Student: What is the target here, and what are we starting from?

Tutor: The target is a Group II intron maturase-specific domain-containing protein from Pseudomonadota, possibly just one domain of it. Group II intron maturases help their introns splice.

Target sequence: MSPCPNGRPDPGARLAAYKRRIRELTSRVGGRGMQEVVARLRSYVNGWRGYFRLAQTPGIWRRLDEWLRHRLRAIQLKQWKHSHRIYQALLKLGAPAPIARRVAAKRLGWWRNSNRHLKYVLTIAYFDKLGVPRLL

The binder is a 66-residue minibinder.

Starting binder sequence: DSAEALRKKERQEREIDQRHEEDLAEIFRAGEESLSDEEVDDAENAALDKQIEEMLAAQAEYLAAQ

This is the structural model for those sequences.
Amino acid sequence: MSPCPNGRPDPGARLAAYKRRIRELTSRVGGRGMQEVVARLRSYVNGWRGYFRLAQTPGIWRRLDEWLRHRLRAIQLKQWKHSHRIYQALLKLGAPAPIARRVAAKRLGWWRNSNRHLKYVLTIAYFDKLGVPRLL
Amino acid sequence: DSAEALRKKERQEREIDQRHEEDLAEIFRAGEESLSDEEVDDAENAALDKQIEEMLAAQAEYLAAQ
């Protein structure tokens, strides 16, 4: 992306670069464990945080944070892989059995499943404890 | 004045969020029967780009009113 006039970075270009890098770091085909994914995210996002605080666009921060957590839930679902593993992992995390059964049944594809019932088990607080950074 | 400009921006942001939620609902509805998960992911990414662009335009209008 070309810089704006006067050599200053274009805000749109900076946000596009952020999204591109997040997609790279949260690729489901990368094969990295969740802890390594989180460590890389922490390094990148914390280095970027200053740009977003100064832009005064908290609606954008919230949506980008929600999008990132959705991507992480999709990774976690892929790492659990089998319905039995998904079910037991969710019970261990305190999910009600009906919710754990719905997620483990895999009637939805992995992307939609990671955004339906799973977000009520892998919550913002869960990711905070894991060390996942937030822009907001 | 600055207070009125801020209230206008906040109203615009709520309207943008509402349109975005409607766009997402349509994408996920279509994806239940005819789109792969990868296609839904790409469509969600495109909807996010549109939302970001609209939010940036509202922010630019707000700053110009200062």

Student: Where does the binder sit, and how do the trials work?

Tutor: Two binder helices lie on a target surface rich in positive charge: K19, R23, R63 and R71. Among these are aromatic residues, W67, H70 and W111, and a greasy patch around I60 and L64. In the starting model, binder acids D41, D42 and D49 pair with the positive residues, while V40, L48, I52, M55 and L56 cover greasier ground. Each trial makes two changes to the best design so far, which I call the reference. If the pair is predicted to do better, both changes are kept; otherwise both are dropped. These verdicts on binding, like the structures, come from computation; nobody has measured them.

Student: Trial 1 pairs D42E with L56F, both on helix 2. Quick sanity check: gain, loss, or wash?

Tutor: A predicted loss, so the reference stays. D42 forms a salt bridge with the target's R23; E42 only grazes it. L56 rests on the target's I60, and F56 reaches P11 and L15 as well. Elsewhere, N45 loses its side-chain hydrogen bond to K19 and its packing on R23. The larger F56 does gain greasy contact, so the loss may lie on the charged side, but the trial can't separate the two changes.

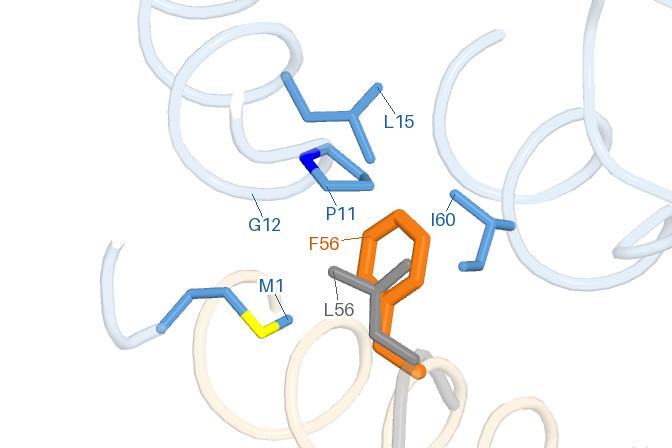
Close-up of L56F, with the old side chain in gray, the new one in orange, and the target's M1, P11, G12, L15 and I60 in blue. Here and below, any dashes link polar atoms that lie close in one sampled model; some don't hold up in repeat predictions, and the text doesn't count them.

Student: Trial 2 is E44D with I52V, also on helix 2. Is the pair deleterious to binding of the target?

Tutor: Yes, strongly deleterious by prediction. E44 hydrogen-bonds to the target's H70 and W111 and lies against W111, while I52 packs on I60 and L64. With both changed, the model no longer settles on a docked arrangement, so there are no new contacts to read. Both replacements are shorter versions of the same chemistry, so lost reach is a plausible reason.

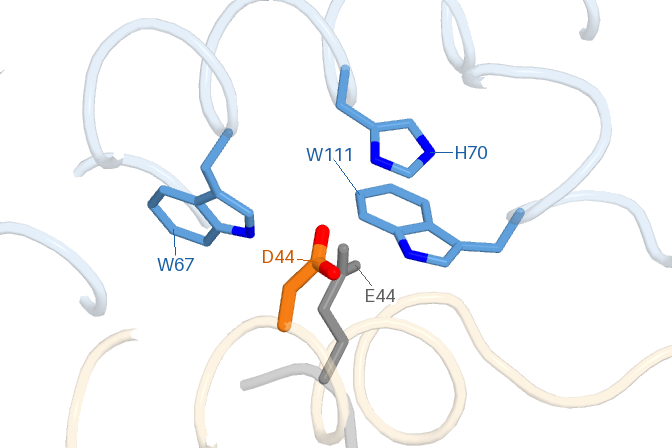
Close-up of E44D, with the target's W67, H70 and W111.

Student: Trial 3 puts E32W on helix 1 and N45Y on helix 2. What do they do to the binding?

Tutor: They are predicted to impair it badly. E32 merely brushes the target's R112, but N45 is busy: its backbone and side chain both hydrogen-bond to K19, and it packs on R23. The variant has no reliable docked model. Perhaps bulky Y45 fits poorly where the smaller N45 sat, though W32 could equally be at fault.

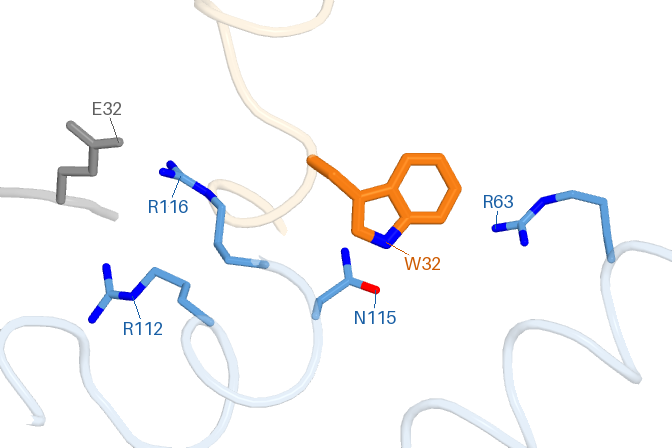
Close-up of E32W, with the variant laid onto the earlier design's pose and the target's R63, R112, N115 and R116 shown.

Student: Trial 4 is L35G, in the loop between the helices, with N45R. Better binder, worse binder, or equivalent?

Tutor: A much worse binder, according to the prediction. L35 has no steady contact with the target, whereas N45 has the K19 and R23 contacts just described. Again no dependable pose emerges. R45 would bring positive charge towards two positive target residues, a likely source of repulsion, but G35 changes the loop at the same time.

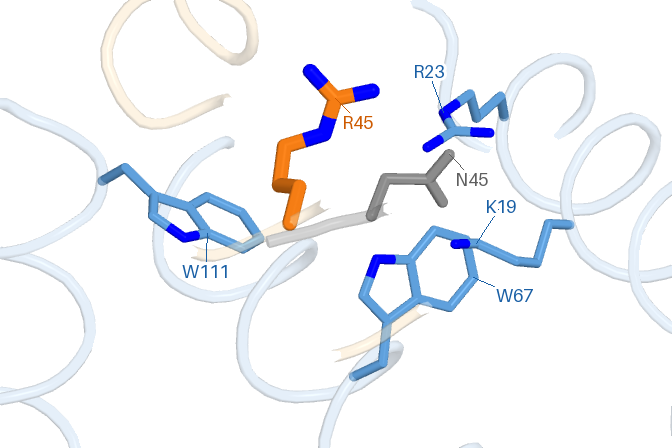
Close-up of N45R, with the target's K19, R23, W67 and W111.

Student: Trial 5 keeps to the same loop with L35F and adds V40T on helix 2. Would this variant hurt the binder's grip on the target?

Tutor: Yes, it is expected to weaken binding severely. L35 touches nothing steadily, and V40 packs on the target's W111. The modelled complex loses its definition once both are changed. T40 is close to valine in size but more polar, which may suit the face of a tryptophan less well; F35's share is unknown.

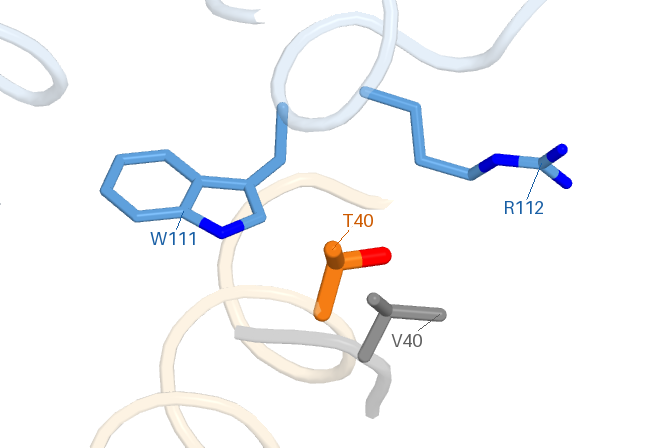
Close-up of V40T, with the target's W111 and R112.

Student: Trial 6 is E38Y with Q51E, both on helix 2. Gain, loss, or wash?

Tutor: A large predicted loss. E38 makes no lasting contact, while Q51 hydrogen-bonds to the target's R63 and packs on it. On charge alone, E51 should suit an arginine, yet no trustworthy docking results. The contacts don't explain that, and Y38 may be the cause.

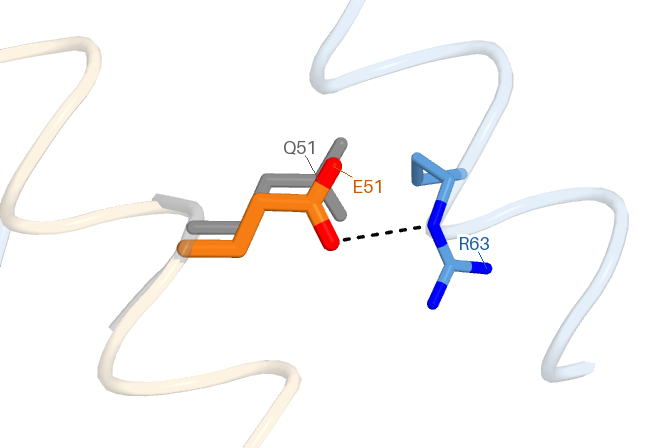
Close-up of Q51E, with the target's R63.

Student: Trial 7 is E21S on helix 1 with E53A on helix 2. Is that deleterious to binding?

Tutor: No; the pair is predicted to be advantageous, and both changes carry forward. Neither glutamate holds a steady contact. S21 now skims the target's R63, A53 still touches nothing, and nearby H20 packs on R63. Those are small differences, too small to account for the gain with any certainty.

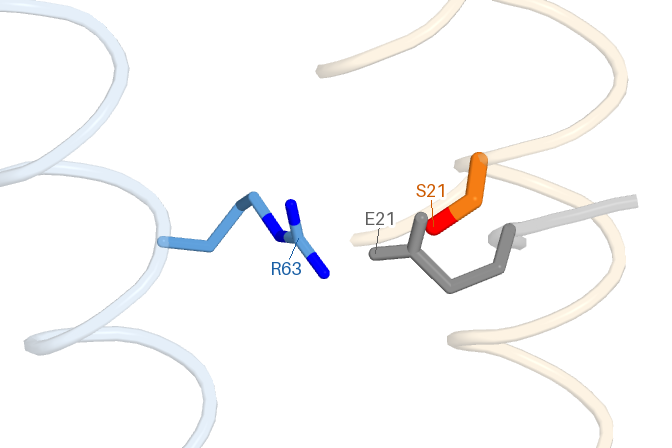
Close-up of E21S, with the target's R63.

Student: Trial 8, on the new reference, is Q51K with L56H. Explain what they do to the binding.

Tutor: They are predicted to impair it greatly. Q51 packs on the target's R63, and L56 packs on P11 and I60. Afterwards the model finds no convincing way to dock. K51 would set a positive charge beside R63, and H56 is more polar than the leucine it replaces on a greasy patch. Either could plausibly do harm.

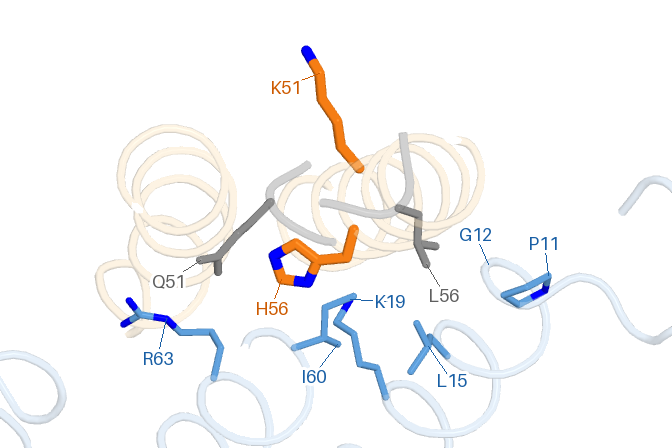
Close-up of L56H and Q51K, with the variant laid onto the earlier design's pose and the target's P11, G12, L15, K19, I60 and R63 shown.

Student: Trial 9 is H20F on helix 1 with E44L on helix 2. Better, worse, or equivalent?

Tutor: Much worse, by prediction. H20 packs on the target's R63. E44 now packs on W67 and hydrogen-bonds to H70. The variant yields no clear docked structure. L44 can't replace the hydrogen bond to H70, which may matter, but H20F is mixed into the same result.

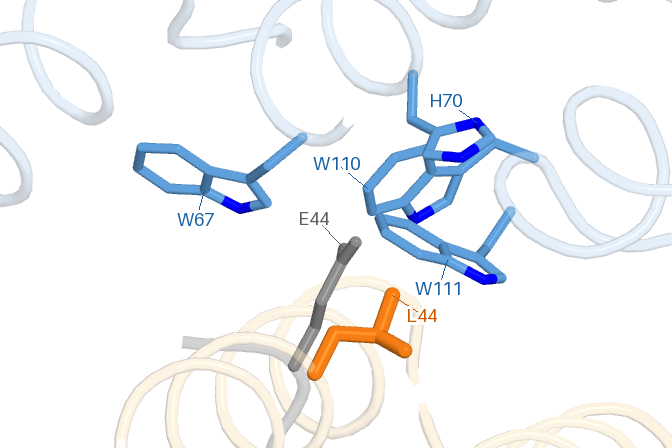
Close-up of E44L, with the target's W67, H70, W110 and W111.

Student: Trial 10 is N45D with L56E. Would it hurt the binder's grip?

Tutor: Yes, it is predicted to weaken binding, though less drastically than many of the others. D45 swaps N45's hydrogen bonds to the target's K19 for salt bridges with K19 and R23. E56 keeps I60 but loses P11. On helix 1, L24 and E32 gain contacts, while D17 loses a salt bridge with R63, H20 its packing on R63, and F28 its packing on H70. A charged E56 probably suits the greasy patch poorly; D45's own effect stays hidden.

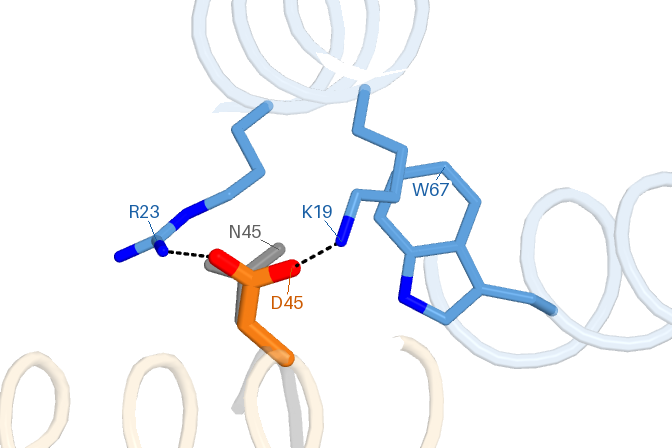
Close-up of N45D, with the target's K19, R23 and W67.

Student: Trial 11 is S21V on helix 1 with M55L on helix 2. Quick sanity check: gain, loss, or wash?

Tutor: A large loss, by prediction. V21 gives up S21's faint touch on the target's R63, and L55 packs on I60 just as M55 does. D41 even gains a salt bridge with R28, while F28 drops its packing on H70 and E32 its packing on L108. These contacts don't explain so big a drop.

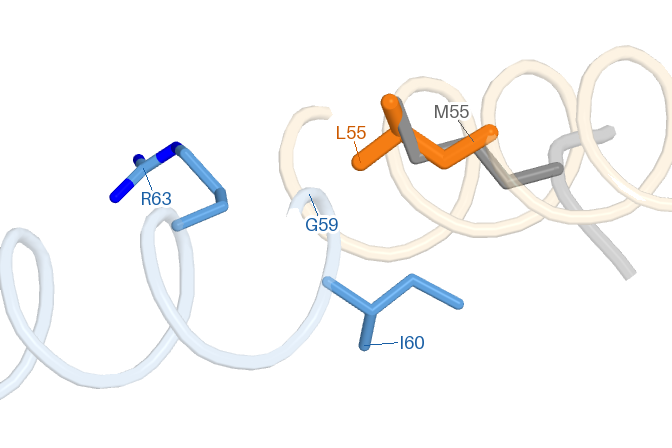
Close-up of M55L, with the target's G59, I60 and R63.

Student: Trial 12 brings in two tyrosines: K9Y on helix 1 and Q59Y near the end of helix 2. Deleterious?

Tutor: No; they are predicted to be advantageous, and both join the reference. K9 and Q59 have no steady contacts. Y9's side chain now hydrogen-bonds to the backbone of the target's Q56, and Y59 packs on Q56 and T57. Some contacts go elsewhere, including D37's salt bridge with K78. Tyrosine offers an aromatic ring as well as a polar group, which plausibly suits this loop, but the trial doesn't say which tyrosine matters more.

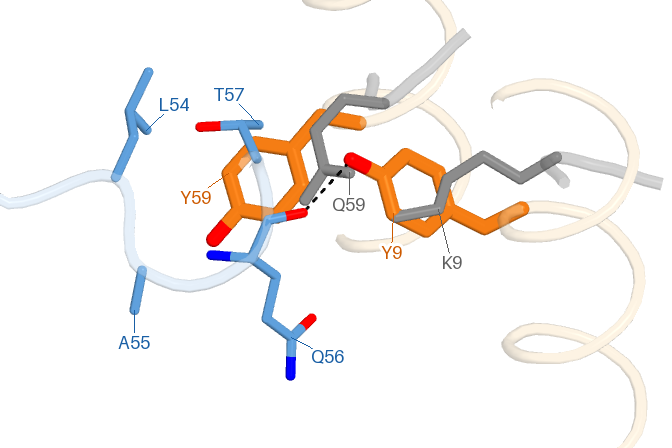
Close-up of Q59Y and K9Y, with the target's L54, A55, Q56 and T57.

Student: Trial 13 is F28L on helix 1 with Y62Q near the end of helix 2. What do they do to the binding?

Tutor: They are predicted to impair it heavily. F28 packs on the target's H70, W111 and N115; L28 keeps only W111. Y62 lightly touches Q56, and Q62 doesn't. Y9 also loses its hydrogen bond to the backbone of Q56. Leucine is smaller than phenylalanine and not aromatic, which probably leaves this region less well covered, though Y62Q may contribute.

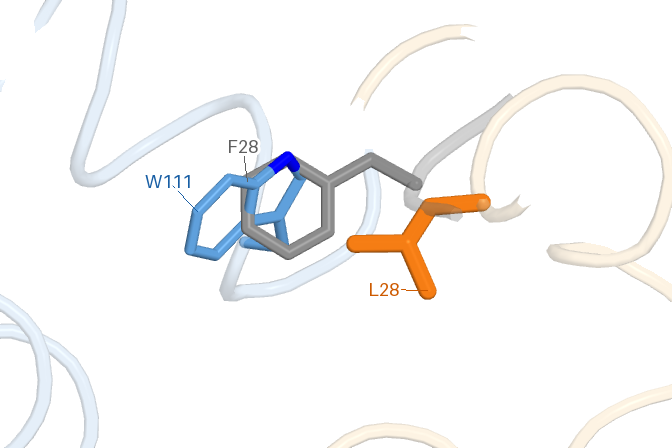
Close-up of F28L, with the old binder laid onto the new pose and the target's W111 shown.

Student: Trial 14 is D37S with V40I, both early in helix 2. Better, worse, or equivalent?

Tutor: A far worse binder, as predicted. D37 forms a salt bridge with the target's R28, and its side chain hydrogen-bonds to the backbone of G109. S37 just brushes R28. I40 loses V40's packing on W111. Serine carries no charge to pair with an arginine, a likely part of the loss, with V40I possibly adding to it.

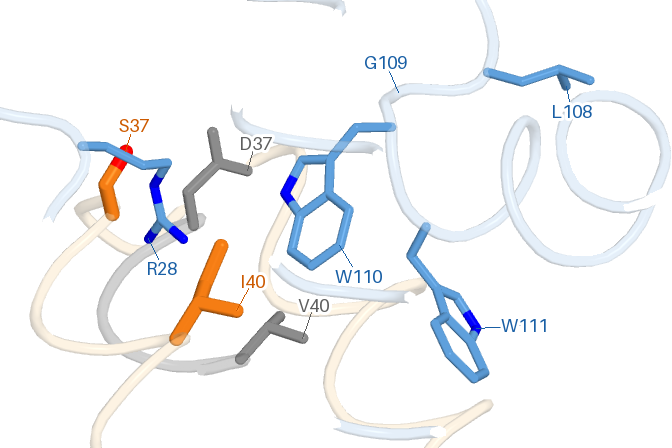
Close-up of D37S and V40I, with the target's R28, L108, G109, W110 and W111.

Student: Trial 15 is E13V on helix 1 with L48M on helix 2. Would it hurt the grip?

Tutor: Yes, it is expected to weaken binding a great deal. E13 hardly meets the target's G59, but L48 packs on K19, L64 and W67. With the pair in place, the predicted docking falls apart. Methionine is also greasy and similar in size, so chemistry offers no firm reason, and the two effects can't be separated.

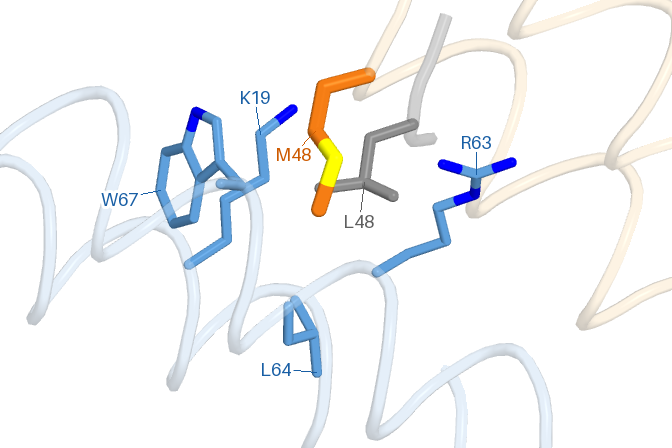
Close-up of L48M, with the target's K19, R63, L64 and W67.

Student: Trial 16 returns to two earlier positions with H20W and E44S. Gain, loss, or wash?

Tutor: A large predicted loss. H20 packs on the target's R63; E44 packs on W67 and hydrogen-bonds to H70. No usable model of the complex comes out. S44 is shorter than glutamate and uncharged, so it may fail to keep E44's contacts, while W20 is much bulkier than histidine.

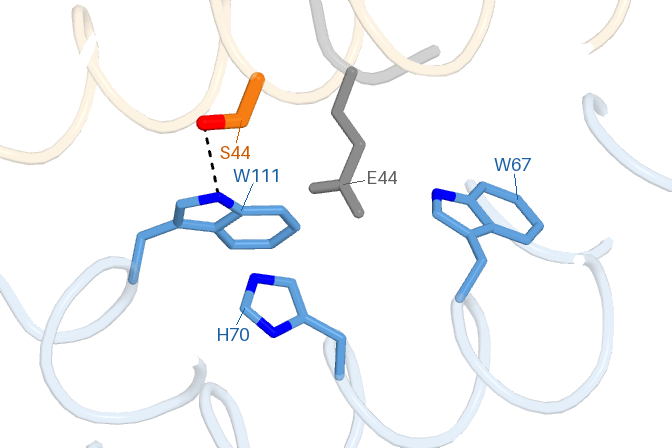
Close-up of E44S, with the target's W67, H70 and W111.

Student: Trial 17 is D17I on helix 1 with Y62H on helix 2. Deleterious?

Tutor: Yes, deleterious by prediction, though not among the steepest drops. D17 forms salt bridges with the target's R62 and R63, and its backbone hydrogen-bonds to R63. I17 has no steady contact. H62 loses Y62's light touch on Q56. Q51, M55 and L56 pick up packing, but that doesn't rescue the result. Losing a negative charge beside two arginines is the likeliest reason.

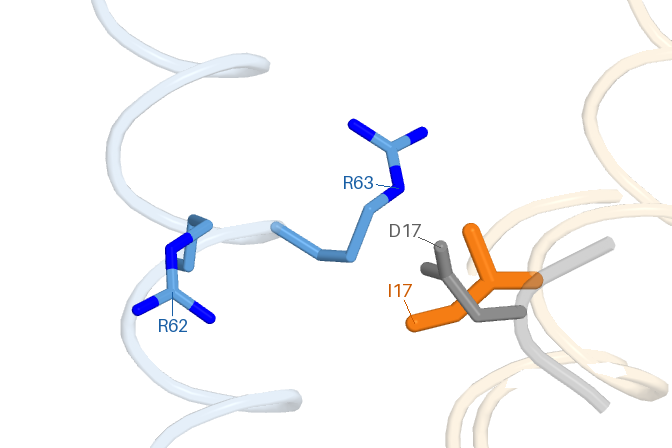
Close-up of D17I, with the target's R62 and R63.

Student: Trial 18 is D37E with E44F. Explain what the pair does to the binding.

Tutor: It is predicted to impair binding severely, even though contacts appear. E37 gives up R28 for a salt bridge with the target's R112, and it also packs on W110 and W111. F44 packs on W67 and W111 but loses the hydrogen bond to H70, which phenylalanine's side chain can't make. N45 no longer packs on R23, nor L48 on K19. The lost polar contact may matter, but the contacts as a whole don't settle it.

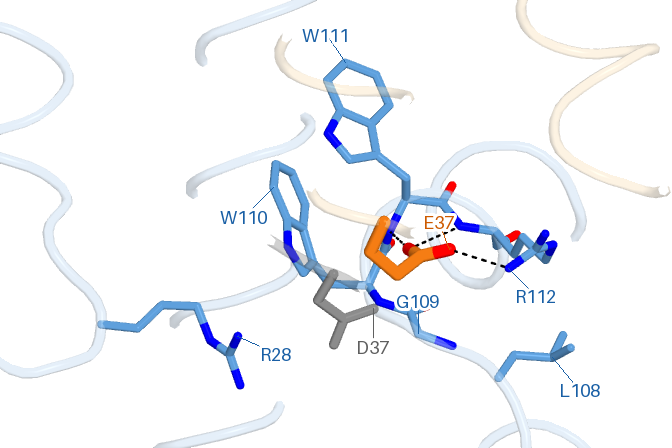
Close-up of D37E, with the target's R28, L108, G109, W110, W111 and R112.

Student: Trial 19 is A30K on helix 1 with Q51F on helix 2. Better, worse, or equivalent?

Tutor: A better binder, by prediction, so both changes are kept. Position 30 has no steady contact before or after. Q51 only skims the target's R63, whereas F51 packs on G59, I60 and R63. Y59 loses its packing on Q56. F51's large greasy ring likely suits I60 in a way that neither E51 nor K51 could, though A30K can't be ruled out as a contributor.

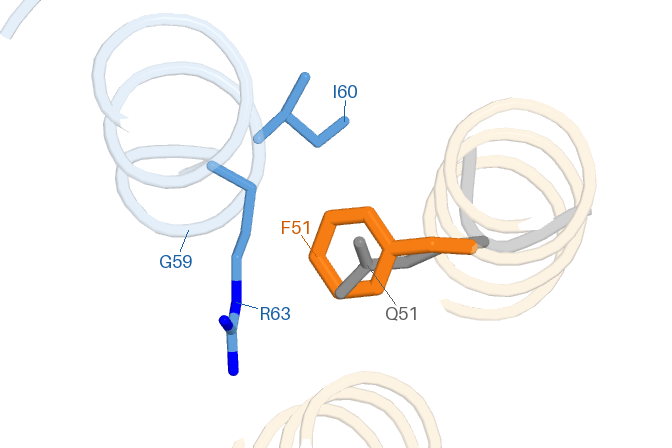
Close-up of Q51F, with the target's G59, I60 and R63.

Student: So which design ends up best?

Tutor: This one. It carries K9Y, E21S, A30K, Q51F, E53A and Q59Y, and it is predicted to be far better than the starting design, with a confidently modelled interface. Whether it truly binds is unknown.

Final binder sequence: DSAEALRKYERQEREIDQRHSEDLAEIFRKGEESLSDEEVDDAENAALDKFIAEMLAAYAEYLAAQ

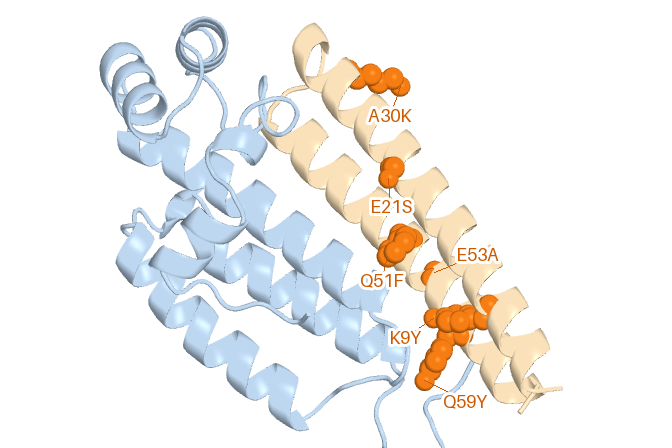
The whole final complex, with the target in pale blue, the binder in pale orange, and the side chains that differ from the start as orange spheres.

Student: What does this target want from a binder, then?

Tutor: The predictions favor negative charge facing its arginines and lysines. D17 meets R63, D41 meets R23 and R71, D42 meets R23, and D49 meets K19. Replacing D17 with isoleucine, or D37 with serine, comes out worse. D41 and D49 were never varied, so their value is inferred from contacts alone.

Charge isn't enough by itself. N45 serves K19 and R23 best as asparagine: tyrosine, arginine and aspartate all do worse. E44, beside W67 and H70, appears to need both its length and its polar end, since aspartate, serine, leucine and phenylalanine all fare far worse.

Student: And the greasy and aromatic positions?

Tutor: Keep V40 against W111, L48 against K19 and W67, and I52, M55 and L56 along L15, I60 and P11. Even close relatives score badly in several of these places. Keep F28 by H70 and H20 by R63. Position 51 favors phenylalanine over glutamine, glutamate or lysine, and tyrosines at 9 and 59 suit the loop from L54 to T57.

What to avoid is positive charge near K19, R23 or R63, polar replacements on the greasy patch, and trimming side chains that already fit. Hold all this with some doubt: every trial changed two residues at once, so no single change has been proved responsible, even in the predictions.